Designing a nanobody against a Tsi6 domain-containing protein

The target is a Tsi6 domain-containing protein from Bacteroidota: MTNTENLRNACEAASQVFAKINKGRYIDLQSKLEYCIGSYDHDKNPVGLYEFGEVAVMELKAFKEQNPRKVNKKIIEDLEKSLKS

The starting nanobody, numbered sequentially along its chain, is: EVQLVESGGGLVQPGGSLRLSCAASGRISGVIVLGWFRQAPGKGRELVASIFIRFGSTYYPDSVEGRFTISRDNAKRMVYLQMNSLRAEDTAVYYCAALAFLPGGREEIYWGQGTQVTVSS

Predicted structure:
């Protein structure tokens, strides 16, 4: 699996976490992530995944600080690794 | 490590404007995203603006889009949040935040101490 394919899948996992913890706060970010996933699937341009992947890391870390048992750290770690290219 | 110091909070009437400032210092060369979060009483921290350092791309949730603008001044190592058309629901402690690389490829979020914004008649 290519490095950008790993990023795409990590962003999808983050989107699913946001859907699960969604109280309206993450709908906008989730929508951005889903758009970027679909765009990548179509033309393999990963620019949006890199940008919104980093925003997702920031949001997940901020949420995990106040809700440590509600986010699996592996999801954050996988996303961090895939953003490093 | 990154140190962040916010300023500019205060009391403002509904419909008013306020500009928050955040001075960044320390190992800022590794910063990936700068942002503003807010936390109202009894609620979790909510991201209200972010700027991606490499390309300058911004993100806002719908609740503040069109009213809030994040910007930065690289020479002064400052980040700003311009808040217009303020509403009572914008009342919160506002935190400057930075996401930065650590050695080994992990990322760390750093927080300022917060500045109170109160929107009241």

All structures and binding outcomes here are computed predictions, not experimental measurements.

Problem: In the binder's CDR2, Y59 rests against target D28, L29, K32 and F52 and hydrogen-bonds to the L29 backbone, while G105 in CDR3 grazes target E80 and K84. What do Y59R and G105V do together?

Solution: Predicted binding is greatly reduced, so the starting design remains the template, the best design so far. No reliable complex emerges. Lost aromatic packing or a less flexible CDR3 could be responsible.

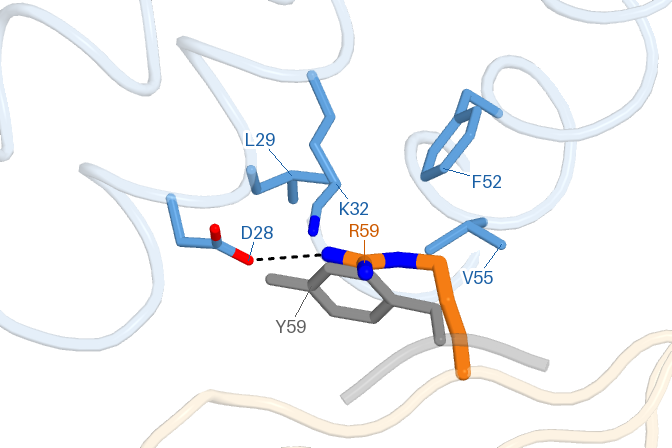
Y59R is shown with the old side chain in gray, the new one in orange, and target D28, L29, K32 and F52 in blue. In every panel, a dashed line is a polar contact in that particular model; some don't hold up in repeat predictions, and the text doesn't count them.

Problem: Binder G35 in CDR1 lies just within reach of target M58, and R106 in CDR3 forms a salt bridge with target E77. How does a variant with G35I and R106F fare?

Solution: Its predicted binding is sharply reduced, and its placement is uncertain. Isoleucine may need more room than glycine leaves, and phenylalanine cannot keep the charge pairing.

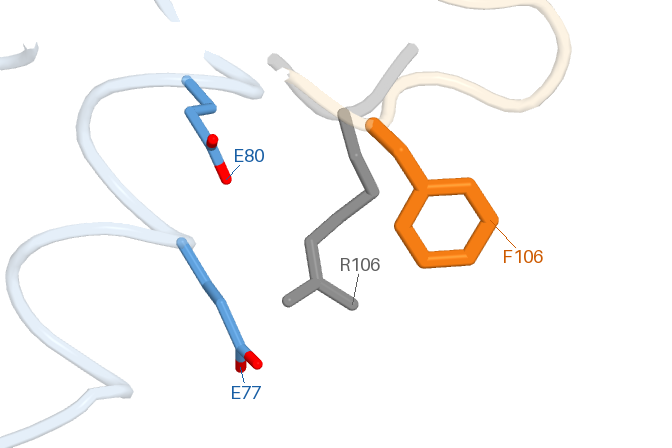
R106F is overlaid on the template's pose near target E77 and E80.

Problem: Binder S57 in CDR2 hydrogen-bonds to target E51. What follows from S57T?

Solution: Predicted binding is improved, and this variant becomes the template. Threonine keeps the hydrogen bond and also packs against target E51 and F52, so its extra methyl group probably adds a closer fit without costing the polar contact.

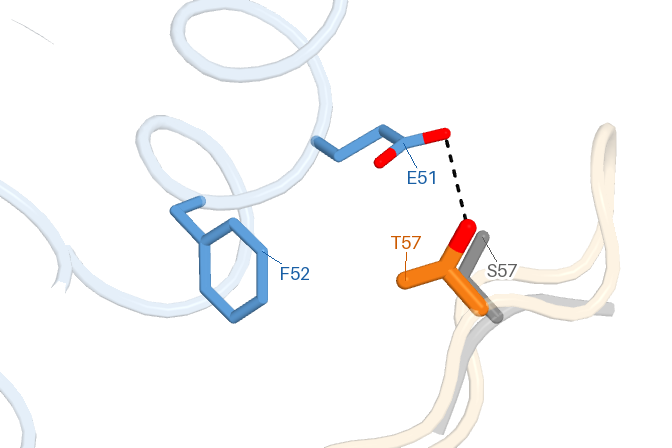
S57T is shown beside target E51 and F52.

Problem: Binder I32 in CDR1 leans on target E54, and L99 in CDR3 lies against target E54, V57 and M58. What happens with I32L and L99S?

Solution: Predicted binding is much reduced, with no dependable bound structure. Serine may be too small and polar to cover target V57 and M58, although that change is not tested alone.

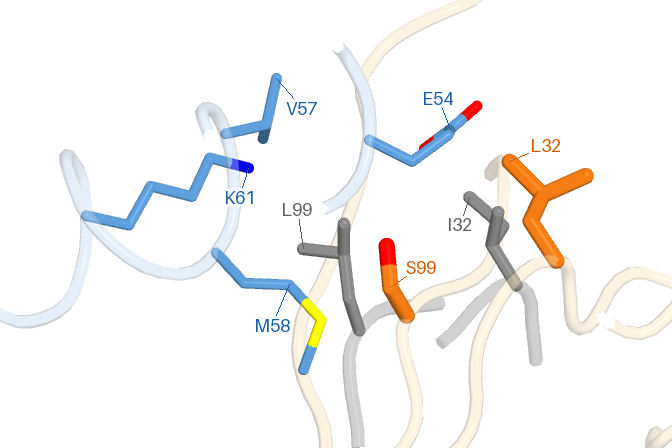
L99S and I32L appear with target E54, V57, M58 and K61.

Problem: Binder I32 contacts target E54, while I109 in CDR3 contacts target M58. What is the effect of I32N with I109R?

Solution: The pair leaves predicted binding greatly reduced, and the nanobody cannot be placed with confidence. A charged arginine may suit the hydrophobic methionine poorly, but the asparagine could contribute too.

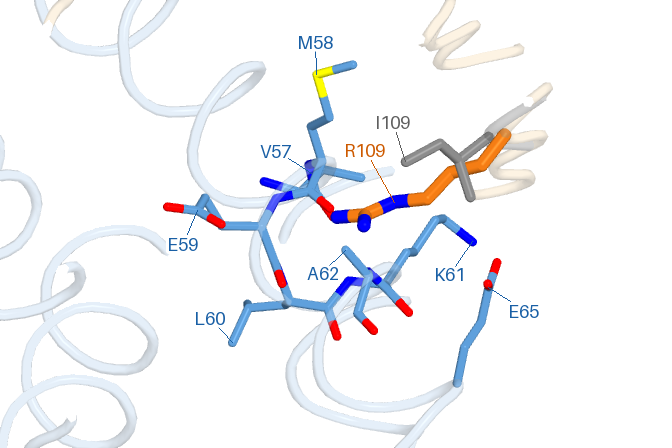
I109R is superimposed on the template's pose near target M58, K61, A62 and E65.

Problem: Binder F55 in CDR2 rests on target E51. E107 in CDR3 touches target V57 and E80, makes backbone hydrogen bonds with K61 and E80, and forms a salt bridge with K84, while lying near the like charges of E54 and E80. How do F55H and E107H affect the design?

Solution: Predicted binding is strongly reduced. Binder H107 keeps the backbone bonds and gains a hydrogen bond to target E54, but the salt bridge disappears. Binder H55 hardly reaches target E51, and binder T57 loses its contact with target F52, so looser CDR2 packing may be part of the cause.

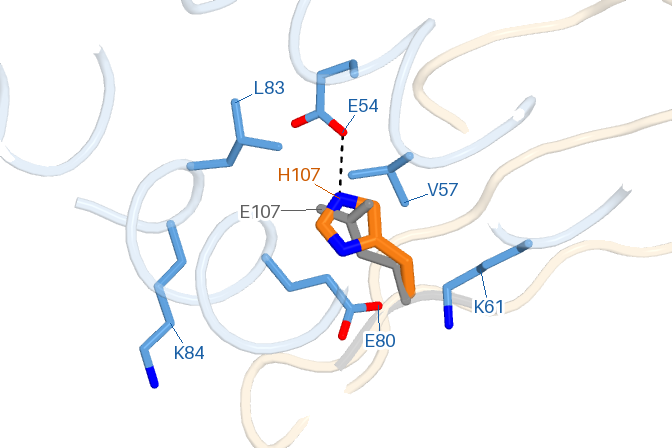
E107H is shown among target E54, V57, K61, E80 and K84.

Problem: Binder V33 in CDR1 sits against target E54 and M58, and S50 in CDR2 brushes target V55. What comes of V33Y and S50W?

Solution: Predicted binding is heavily reduced, and no trustworthy pose is found. Two large rings may overfill a space that holds small side chains.

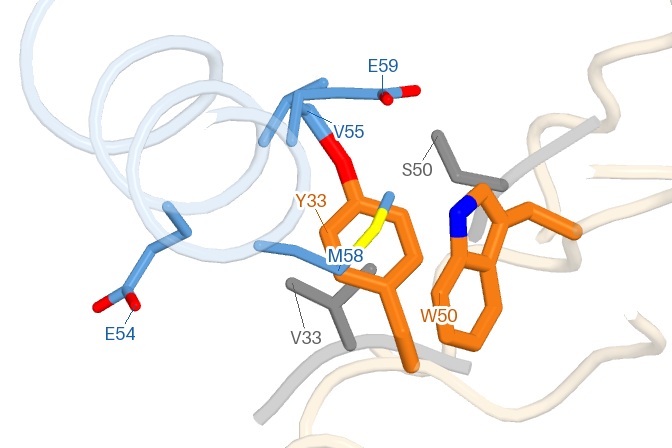
V33Y and S50W appear with target E54, V55, M58 and E59.

Problem: The binder's own F52, in CDR2, lies against target E51 and E54. Binder E107 pairs with target K84 but sits close to the acidic E54 and E80. What do F52T and E107Q do?

Solution: Together they give improved predicted binding, and both enter the template. Binder T52 hydrogen-bonds to target E51, while Q107 gives up the salt bridge but retains the backbone bonds to target K61 and E80. The new hydrogen bond, relief of charge repulsion, or both could explain the gain.

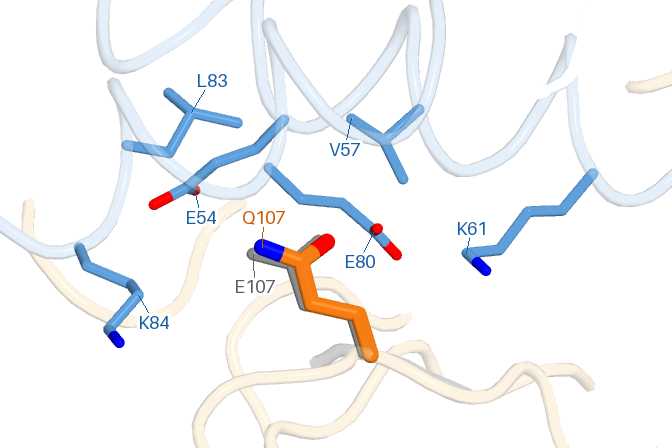
E107Q is shown with target E54, K61, E80 and K84.

Problem: Binder I32 touches target E54, and binder T52 hydrogen-bonds to target E51. How does the variant with I32V and T52V compare?

Solution: Predicted binding is essentially unchanged, and the template stays. Both valines contact target E54, and the hydrogen bond from position 52 is gone. That bond therefore seems dispensable, perhaps because others form, including one from binder Q107 to target E54.

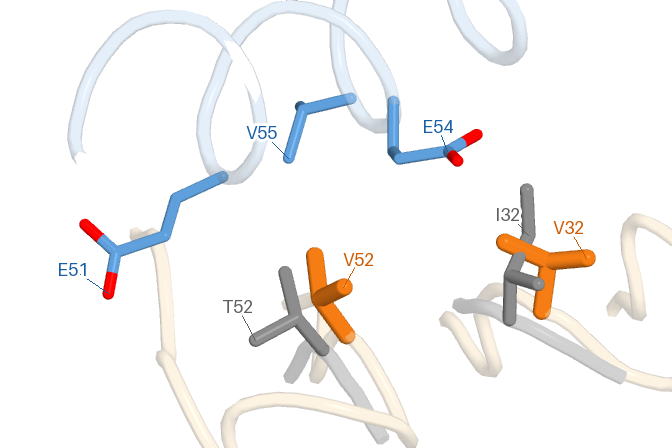
T52V and I32V appear beside target E51, E54 and V55.

Problem: Binder Y59 covers target D28, L29, K32 and F52, whereas binder R106 now only skims target E80. What results from Y59R with R106K?

Solution: Predicted binding is greatly reduced. Binder K106 remains marginal. R59 gains a salt bridge to target D28 but loses the L29 contacts and approaches the positive K32, while binder D62 loses its hold on target D28. The charge pair apparently cannot replace the tyrosine's fit.

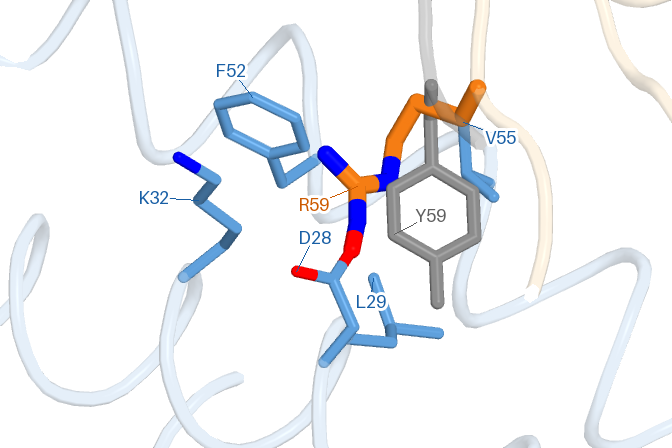
Y59R is shown against target D28, L29, K32 and F52.

Problem: Binder T57 hydrogen-bonds to target E51 and touches target F52, next to the patch under binder Y59. What happens when T57S accompanies Y59R?

Solution: Predicted binding is again reduced by a wide margin, although binder R59 forms salt bridges with target D28 and E59. Neither new side chain packs against target F52, and the bond to the target L29 backbone is lost. Both changes probably contribute, since T57S reverses an earlier gain.

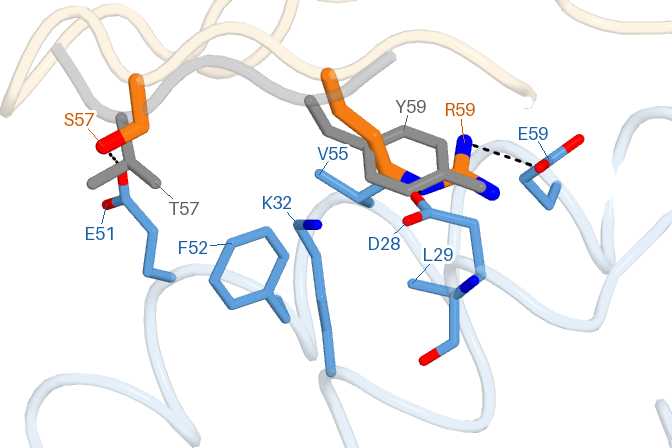
Y59R and T57S appear with target D28, L29, E51, F52 and E59.

Problem: Binder S50 makes only glancing contact with target V55 and M58, and binder F55 rests on target V47 and E51. What do S50L and F55V bring?

Solution: They bring much reduced predicted binding. Binder L50 now presses against target V55 and M58, while the new valine keeps target E51 but loses V47. Crowding at position 50 or loss of the ring may matter, but the contacts do not readily explain so large a drop.

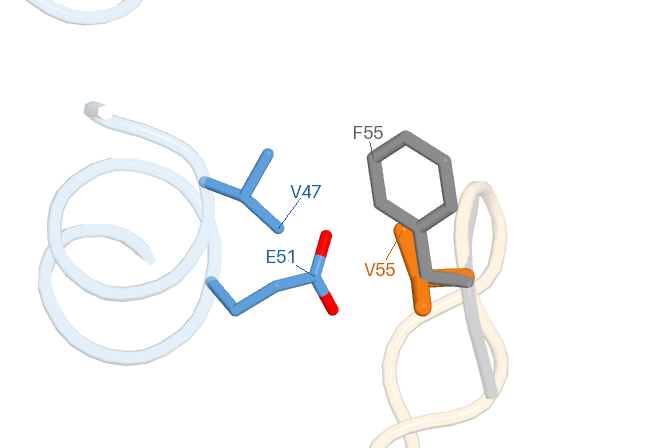
F55V is shown beside target V47 and E51.

Problem: Binder T57 touches target E51 and F52 and donates a hydrogen bond to the glutamate. How does T57Y fare?

Solution: With this single change, predicted binding is sharply reduced. Tyrosine contacts both target residues but makes no hydrogen bond to E51, suggesting that this site needs its hydroxyl on a short side chain.

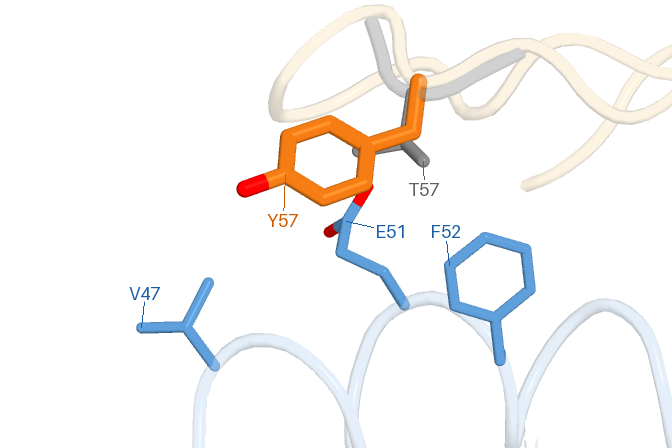
T57Y appears with target V47, E51 and F52.

Problem: Binder G105 scarcely reaches target K84. What is the effect of G105D?

Solution: Predicted binding is about unchanged, so the template keeps glycine. Aspartate contacts target K84 and forms a salt bridge with it. The cost of shedding water or constraining the loop may cancel that attraction.

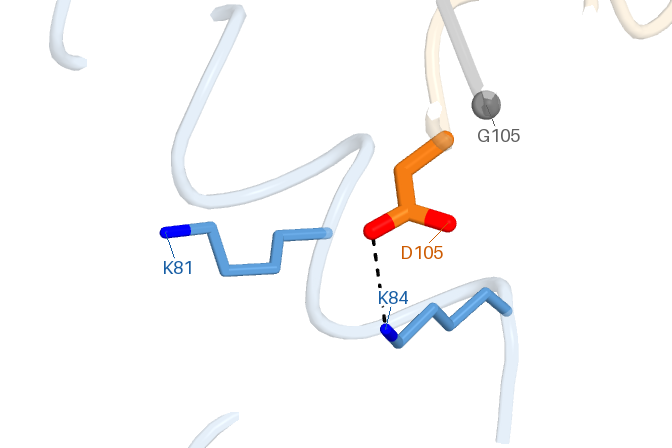
G105D is shown near target K81 and K84.

Problem: Binder G35 grazes target M58, and binder Y59 spans target D28, L29, K32 and F52. What follows from G35M and Y59K?

Solution: Predicted binding is greatly reduced, with no reliable complex to inspect. As in earlier variants, added bulk at position 35 and removal of the tyrosine are both plausible causes.

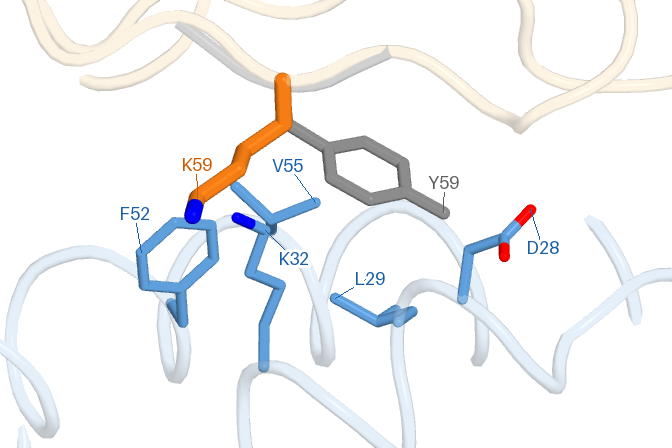
Y59K is laid onto the template's pose beside target D28, L29, K32 and F52.

Problem: Binder I32 lies against target E54, and binder F55 against target V47 and E51. What do I32L and F55L do?

Solution: They leave predicted binding roughly unchanged and are not carried forward. Binder L32 only brushes target E54, and L55 keeps target E51 while losing V47. Neither isoleucine nor the ring seems essential, which points toward L99S as the likelier cause of the earlier loss with I32L.

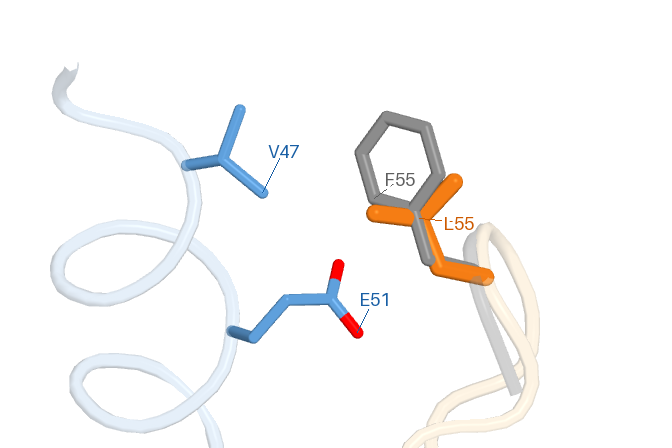
F55L appears beside target V47 and E51.

Problem: Binder I32 touches target E54, and binder I109 touches target M58. How does the design respond to I32T and I109L?

Solution: Predicted binding is improved, and both changes are kept. Binder T32 adds a hydrogen bond to target E54, and binder L109 reaches target K61 and A62 as well as M58. Binder Q107 also hydrogen-bonds to target E54. Better polar pairing and broader packing may both help, though their shares cannot be separated.

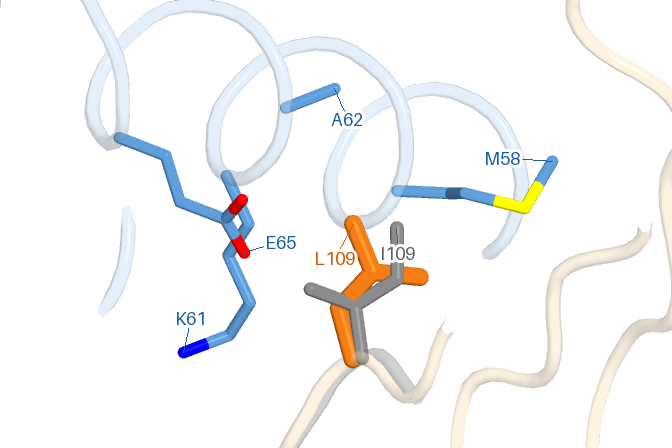
I109L is shown with target M58, K61, A62 and E65.

The best design overall carries I32T, F52T, S57T, E107Q and I109L, and its predicted binding is greatly improved over the start: EVQLVESGGGLVQPGGSLRLSCAASGRISGVTVLGWFRQAPGKGRELVASITIRFGTTYYPDSVEGRFTISRDNAKRMVYLQMNSLRAEDTAVYYCAALAFLPGGRQELYWGQGTQVTVSS

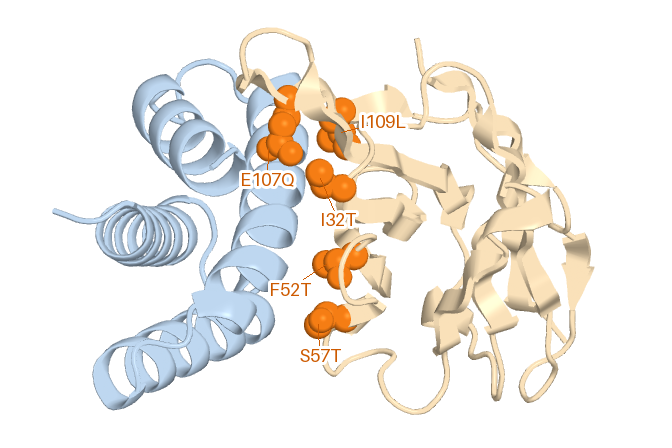
The final complex has the target in pale blue and the binder in pale orange, with side chains that differ from the start as orange spheres.

The predictions favor a binder that covers the target's helical surface around V57, M58 and A62 with hydrophobic side chains, here V33, F37, L47, L99, L109 and W111. Beside the acidic target residues E51, E54 and E80, they favor neutral hydrogen-bonding groups: threonine at binder positions 32, 52 and 57, and glutamine at 107. The evidence is clearest for T57, which is tested alone, while positions 32 and 52 also appear to accept valine.

The predictions also favor keeping binder Y59 over target D28, L29, K32 and F52, and a sizeable hydrophobic residue such as phenylalanine or leucine at binder position 55. They argue against tyrosine at binder position 57 and, on the less direct evidence of paired changes, against positive charge at 59 or 109, added bulk at 33, 35 or 50, and a small polar residue at 99. On this target, they favor close packing and well-placed hydrogen bonds over extra salt bridges.